Client: My target is a family 2 glycosyl transferase, possibly just one domain of it: MSLDNLVSVIIPTYNSEKTIGICLESIKNQTYKNIEIIVVDKFSNDNTVEIAKKYTDKVFVINAKEM
The starting nanobody is: QVQLVESGGGLVQPGGSLRLSCAASGSDFSRNVMGWYRQAPGKQRELVAHIDSDGDTNYADSVKGRFTISRDNAKNTVYLQMNSLKPEDTAVYYCNELPSVDFPYIPPSAGSEDSWGQGTQVTVSS

Predicted structure:
């Protein structure tokens, strides 16, 4: 039984390939460990999604028309 | 249990053209964002192009104006037309899918497990 509640961290991304890795690494290094990371990408054309997938399996893309 | 089979690669001279195909099975193809990726030896896999479920496209800056992504939902197939090929386009090319969400809802059980095919080699050489 976990003593800590799950925290879901939702991160919107767009063309963030230079910064997303540092951002996600910082989140994983928090002292509070019961965290899930959810990336919601706004149809990037760089490597944002590929980098995000190294940190979480919850990477989702918004269709272009819904932005 | 998604299976992806890439084909259409080969050896071409600079300035040449190739058309890649990707057959997908075991997925809800028409609802997914599909993408082409490439990986040169010693480099990280990088995005080439995306096409969403409505047919809207986006391209890496390095290929804009030269490559065209398209999809045929009836055949569960995504294509990459590559024109004006350059030696720096040499790589193994892969397709994959990305789960999309109907904004503003993010299904709580949704997630992706990467399932990569063998890829198809594209070599651009004099």
């Amino acid at each position: 039984m976990s003593l800590d509640n799950l925290v879901s961290v939702i991160i919107p991304t767009y063309n963030s390939e230079k910064t997303i890795g540092i951002c996600l690494e910082s989140i994983k290094n928090q002292t509070y460990k019961n965290i899930e990371i959810i990336v919601v990408d706004k149809f990037s054309n760089d490597n944002t999604v590929e980098i995000a997938k190294k940190y979480t399996d919850k990477v989702f893309v918004i269709n272009a028309k819904e932005m | 249990q998604v299976q992806l089979v890439e084909s259409g690669g080969g050896l071409v001279q600079p300035g040449g053209s190739l058309r890649l195909s990707c057959a997908a099975s075991g997925s809800d193809f028409s609802r997914n964002v599909m993408g082409w990726y490439r990986q040169a030896p010693g480099k990280q896999r990088e995005l080439v192009a995306h096409i969403d479920s409505d047919g809207d496209t986006n391209y890496a800056d390095s290929v804009k104006g030269r490559f065209t992504i398209s999809r045929d939902n009836a055949k569960n197939t995504v294509y990459l037309q590559m024109n004006s090929l350059k030696p720096e386009d040499t790589a193994v090319y892969y397709c994959n899918e990305l789960p999309s969400v109907d904004f503003p809802y993010i299904p709580p059980s949704a997630g992706s497990e990467d399932s990569w095919g063998q890829g198809t080699q594209v070599t651009v050489s004099s």
Where do they meet?

Consultant: CDR3 lies along the target strand carrying F60, V61 and I62. CDR2 covers target loops around F43 and N63, and the framework reaches N45 and the helix bearing E50 and K54. Numbering is sequential along each chain, not an antibody scheme. All structures here are modeled, so every effect on binding is a prediction.

Client: The first round changes the binder's V to A at position 33, D to S at position 52 and D to E at position 54. What happens?

Consultant: A large predicted loss. V33 in CDR1 originally rests on target V61, while D52 and D54 in CDR2 meet the target's N63 loop. The variant cannot be placed reliably, leaving the cause open.

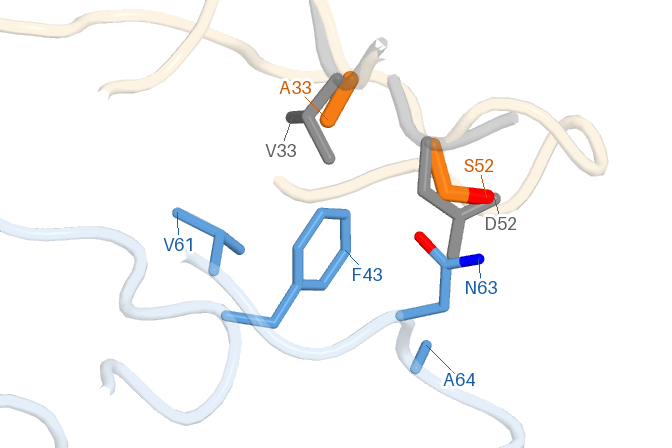
V to A at position 33 and D to S at position 52, overlaid on the earlier pose, with old side chains gray, new ones orange and target F43, V61, N63 and A64 blue. Only one of the repeated predictions is pictured each time, with dashes for its possible hydrogen bonds; the text counts only contacts that most of the models share.

Client: What about I to P at position 51, D to S at position 52 and L to F at position 98?

Consultant: That comes out far behind in the prediction, again without a dependable pose. Both rounds shorten D52, which hydrogen-bonds to the target's A64 backbone, but proline could also distort CDR2.

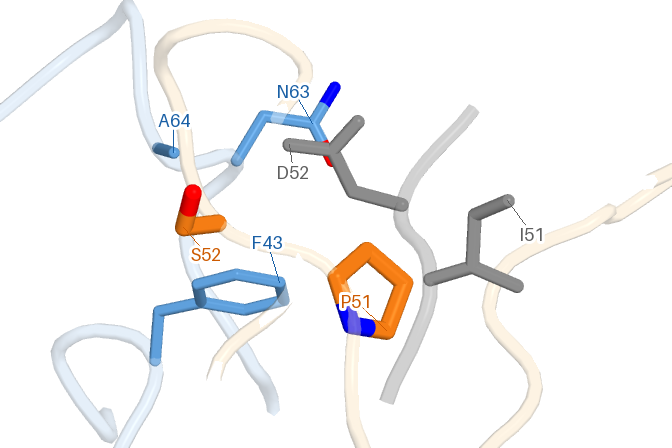
I to P at position 51 and D to S at position 52, overlaid on the earlier pose, with target F43, N63 and A64.

Client: In CDR3, L to M at position 98, F to N at position 103 and A to Y at position 110?

Consultant: These are expected to reduce affinity. The original residues touch target V61, I62 and F60, respectively. Polar asparagine may suit that greasy surface poorly, though the new placement is uncertain.

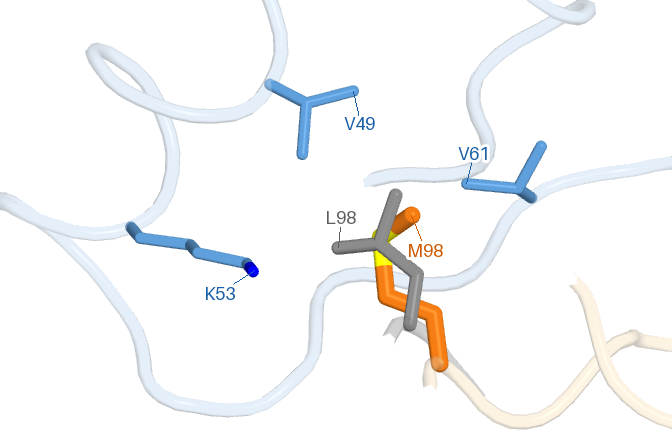
L to M at position 98, with target V49, K53 and V61.

Client: D to I at position 56, V to E at position 101 and A to E at position 110?

Consultant: The variant is predicted to bind much more weakly, and its position is unresolved. V101 and A110 both lie against target F60, where acids would plausibly be unwelcome.

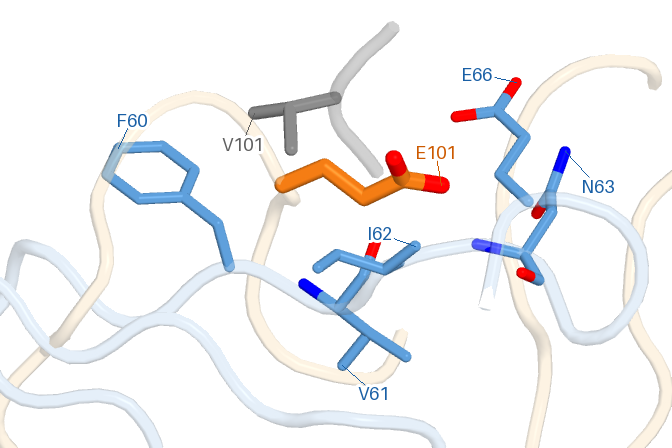
V to E at position 101, overlaid on the earlier pose, with target F60, V61, I62, N63 and E66.

Client: D to N at position 52, P to K at position 99 and D to R at position 114?

Consultant: A predicted loss. N52 gives up the bond to target A64, and reversing the charge at 114 removes a salt bridge with target K53. Either could matter. The starting design remains the baseline.

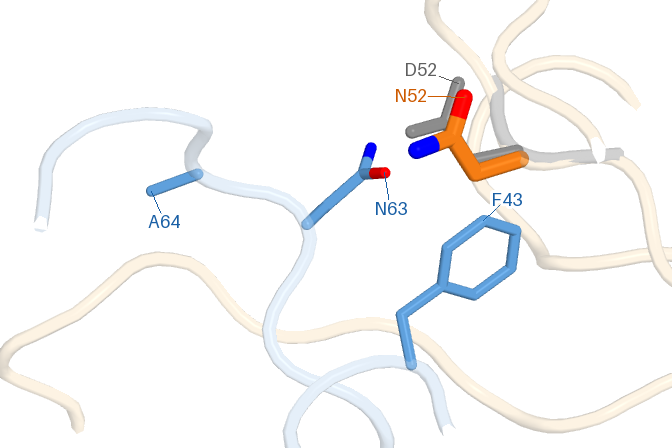
D to N at position 52, with target F43, N63 and A64.

Client: V to I at position 33, Y to S at position 59 and S to Q at position 112?

Consultant: This comes out ahead in the prediction and becomes the baseline. Q112 trades bonds to the target's D57 backbone for packing on F60, and binder D54 gains a hydrogen bond to target N63. I33 and S59 preserve their predecessors' contacts, while binder P99 lets go of the strand. No single mutation can take the credit.

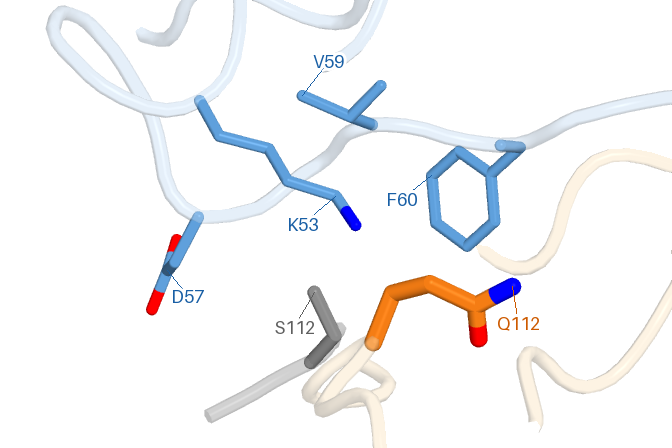
S to Q at position 112, with target K53, D57, V59 and F60.

Client: L to R at position 98, P to I at position 108 and A to R at position 110?

Consultant: Together they are expected to enhance affinity, so all are carried forward. I108 reaches target I38, which proline did not. R98 stays on target V61 despite the like-charged K53 nearby, and R110 finds no lasting partner. The added hydrophobic packing may explain the gain.

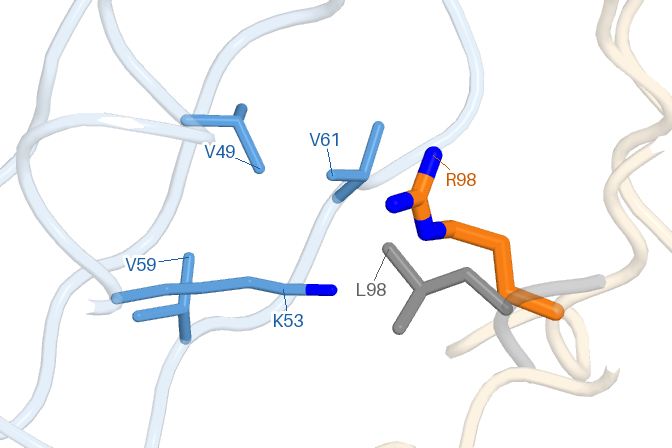
L to R at position 98, with target V49, K53, V59 and V61.

Client: E to K at position 113 alone?

Consultant: A predicted gain, giving a new baseline. Neither residue holds the target, but binder S109 gains a backbone hydrogen bond to target K58. The effect is probably indirect, through loop shape or overall charge.

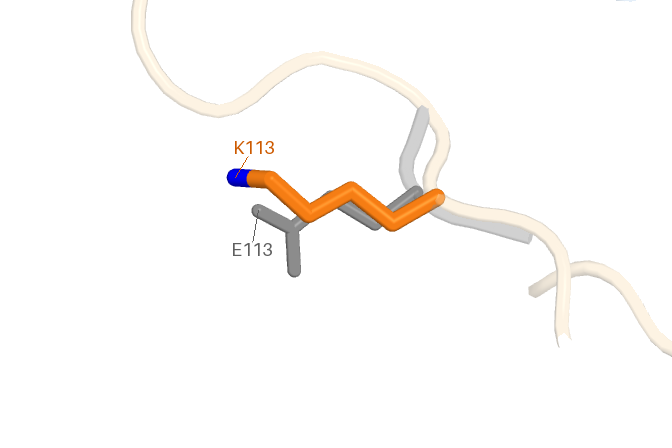
E to K at position 113, with no target residue close enough to draw.

Client: D to E at position 52, S to T at position 59 and S to Y at position 100?

Consultant: That comes out behind in the prediction. E52 and T59 retain the old contacts, and Y100 only grazes target N63. Binder S53 and D54 both lose their hydrogen bonds to N63, a likely cost.

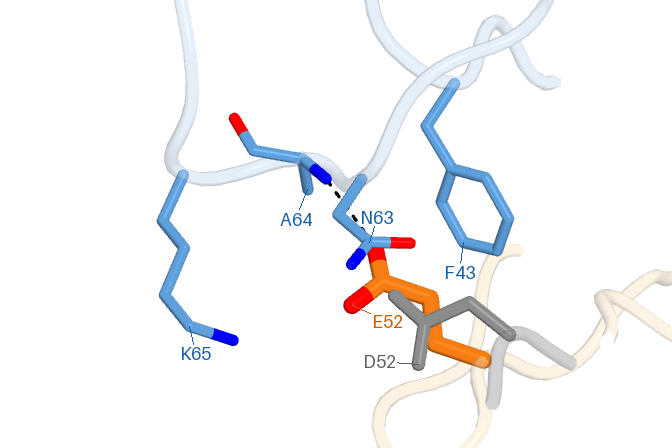
D to E at position 52, with target F43, N63, A64 and K65.

Client: P to M at position 107?

Consultant: Expect a large reduction in affinity. Proline sits on target F60, whereas methionine reaches toward target I10, and binder V101 and F103 both leave target I62. The rigid ring may hold CDR3 in shape.

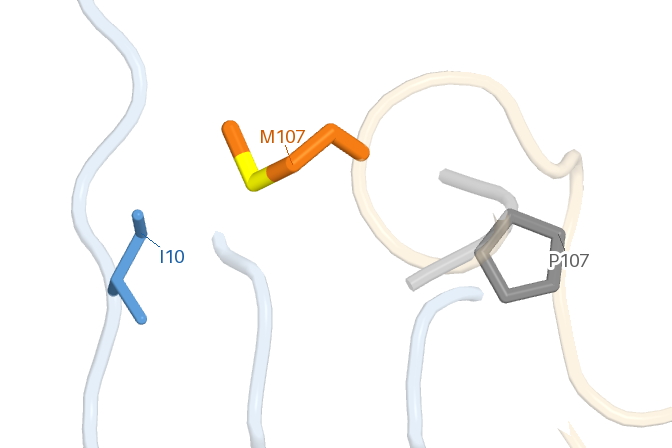
P to M at position 107, with the old binder overlaid on the new pose, beside target I10.

Client: Q to M at position 112?

Consultant: It is predicted to bind more weakly. In the baseline, Q112 lies against target F60 and V61 and hydrogen-bonds to the V61 backbone. Methionine has no amide to do that, and makes only a backbone bond with target D57.

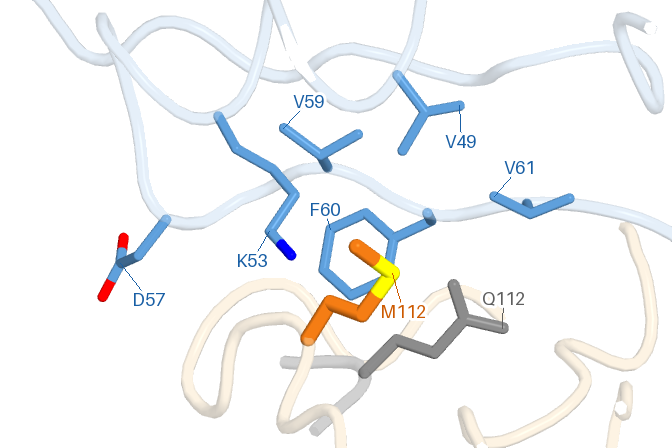
Q to M at position 112, with target V49, K53, D57, V59, F60 and V61.

Client: S to Y at position 53, V to L at position 101 and Q to W at position 112?

Consultant: The prediction puts this far behind. L101 adds contact with target V40, but Y53 drops the bond to target N63 and W112 the bond to target V61. Extra bulk apparently fails to compensate.

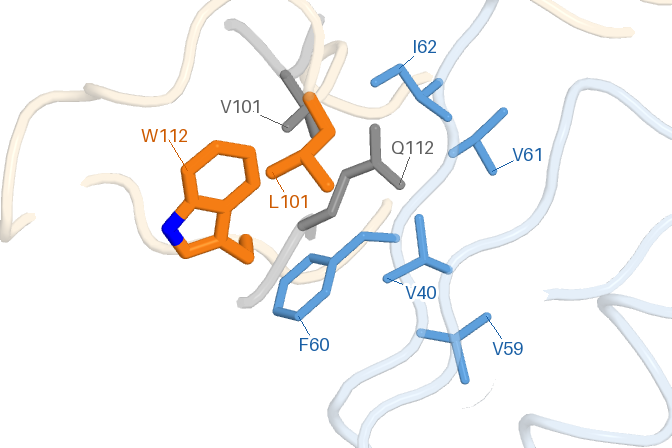
V to L at position 101 and Q to W at position 112, with target V40, V59, F60, V61 and I62.

Client: G to W at position 111?

Consultant: This is expected to reduce affinity. Tryptophan makes new contacts with target D57 and F60, yet binder Q112 leaves F60, and I108 and S109 lose their backbone bonds to target K58. Glycine probably leaves its neighbors room.

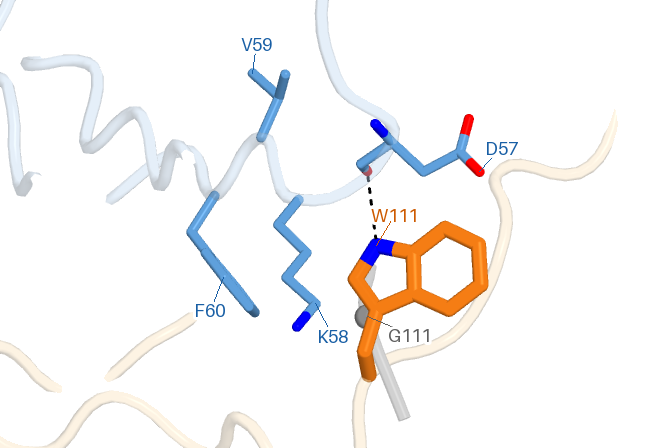
G to W at position 111, with target D57, K58, V59 and F60.

Client: I to P at position 33, F to Y at position 103 and I to L at position 106?

Consultant: The predicted loss is large. The old side chains cover target V61, I62 and F60, respectively, so the hydrophobic patch is altered in several places. Without a trustworthy pose, I cannot single one out.

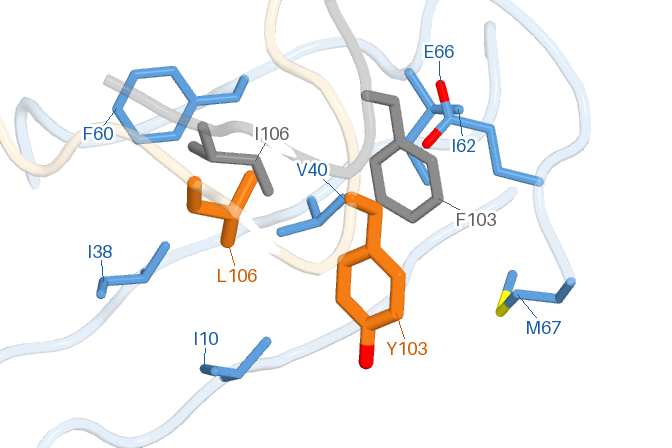
F to Y at position 103 and I to L at position 106, with target I10, I38, V40, F60, I62, E66 and M67.

Client: P to E at position 107, Q to Y at position 112 and D to Q at position 114?

Consultant: Much weaker binding is predicted. E107 leaves target F60, Y112 lacks the bond to target V61, and Q114 reduces the salt bridge with target K53 to a hydrogen bond. The backbone bonds to target K58 disappear too.

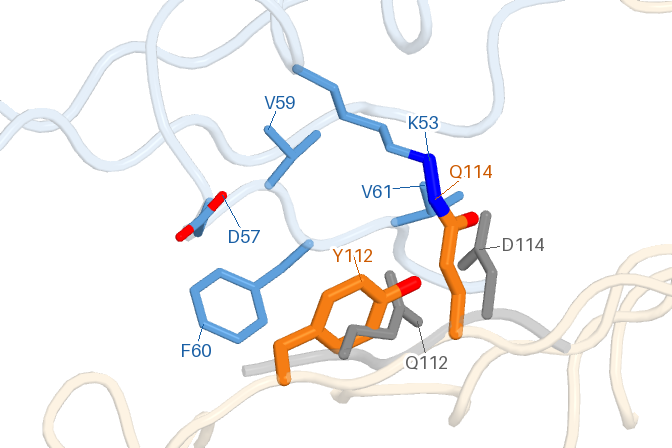
Q to Y at position 112 and D to Q at position 114, with target K53, D57, V59, F60 and V61.

Client: In CDR2, I to V at position 51, D to Q at position 56 and S to D at position 59?

Consultant: Predicted affinity is essentially unchanged, and the baseline stays. V51 still skims target F43, and Q56 still rests on target A64. Position 59 bonds to target N45 through its backbone, which may explain its tolerance.

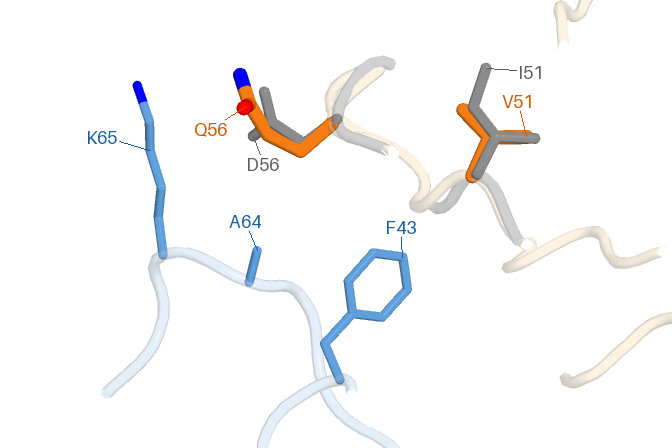
I to V at position 51 and D to Q at position 56, with target F43, A64 and K65.

Client: H to V at position 50, T to L at position 57 and I to Q at position 108?

Consultant: They come out far behind in the prediction. Valine keeps touching target F43 but cannot copy histidine's bond to the S44 backbone. Polar Q108 abandons target I38, while position 57 remains peripheral.

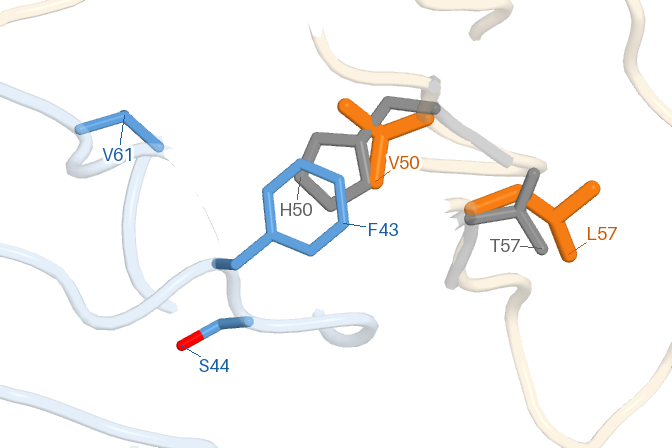
H to V at position 50 and T to L at position 57, with target F43, S44 and V61.

Client: D to Y at position 54, I to V at position 106 and I to V at position 108?

Consultant: A predicted loss. Y54 leans on target N63 instead of hydrogen-bonding to it. V106 still meets target F60, but V108 loses target I38, perhaps because it is too short.

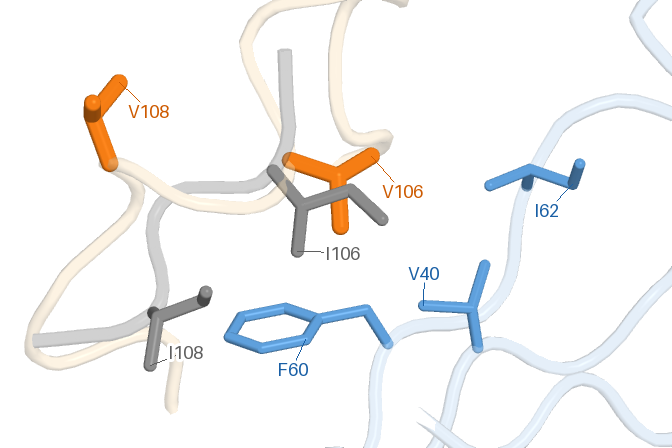
I to V at positions 106 and 108, with the old binder overlaid on the new pose, beside target V40, F60 and I62.

Client: D to P at position 56, N to V at position 58 and I to L at position 108?

Consultant: These are expected to reduce affinity sharply. L108 keeps its hold on target I38, so suspicion falls more on CDR2: P56 leaves target A64, and V58 lacks asparagine's bond to the target's F43 backbone.

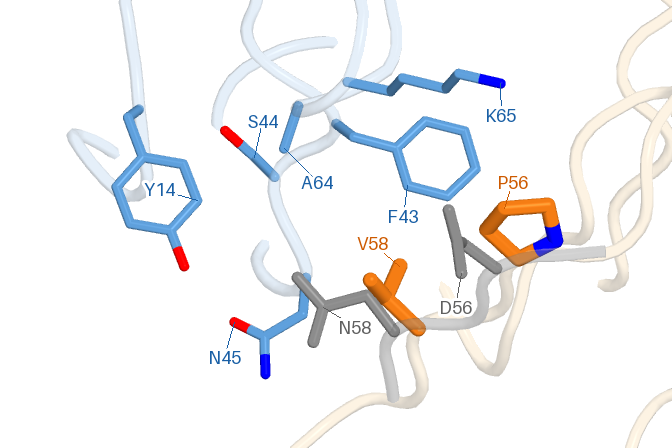
D to P at position 56 and N to V at position 58, with target Y14, F43, S44, N45, A64 and K65.

Client: Which design is best overall?

Consultant: The baseline from round eight, which carries I33, S59, R98, I108, R110, Q112 and K113. It is predicted to bind much more tightly than the start, with a confidently modeled interface.
Its sequence is: QVQLVESGGGLVQPGGSLRLSCAASGSDFSRNIMGWYRQAPGKQRELVAHIDSDGDTNSADSVKGRFTISRDNAKNTVYLQMNSLKPEDTAVYYCNERPSVDFPYIPISRGQKDSWGQGTQVTVSS

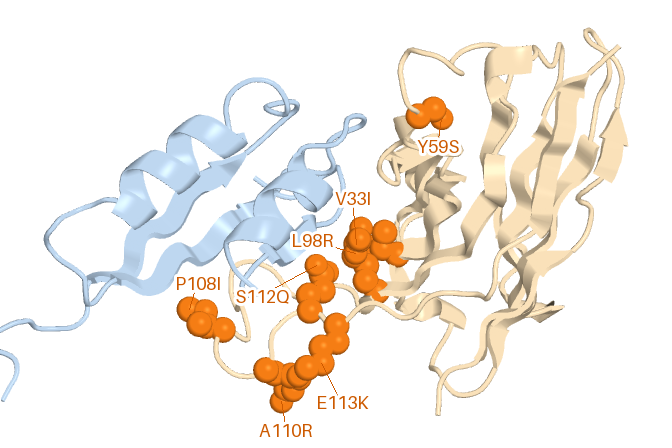
The final complex, with the target pale blue, the binder pale orange and side chains that differ from the start as orange spheres.

Client: What does this target want from a binder?

Consultant: The predictions favor hydrophobic cover for target I38, F60, V61 and I62, supplied by binder I33, V101, F103, I106, P107 and I108. Single mutations give the clearest evidence: proline at 107, glycine at 111, glutamine's amide at 112 and lysine over glutamate at 113.

Grouped mutations suggest keeping hydrogen-bonding side chains at binder 50 and 58 for the target's F43 loop, short polar ones at 52 to 54 for its N63 loop, particularly D52, and an acid at 114 for its K53. Binder 51, 56 and 59 accept some substitution. Avoid acids facing target F60, new prolines in CDR1 or CDR2, and bulk that adds contacts while displacing CDR3's hydrogen bonds.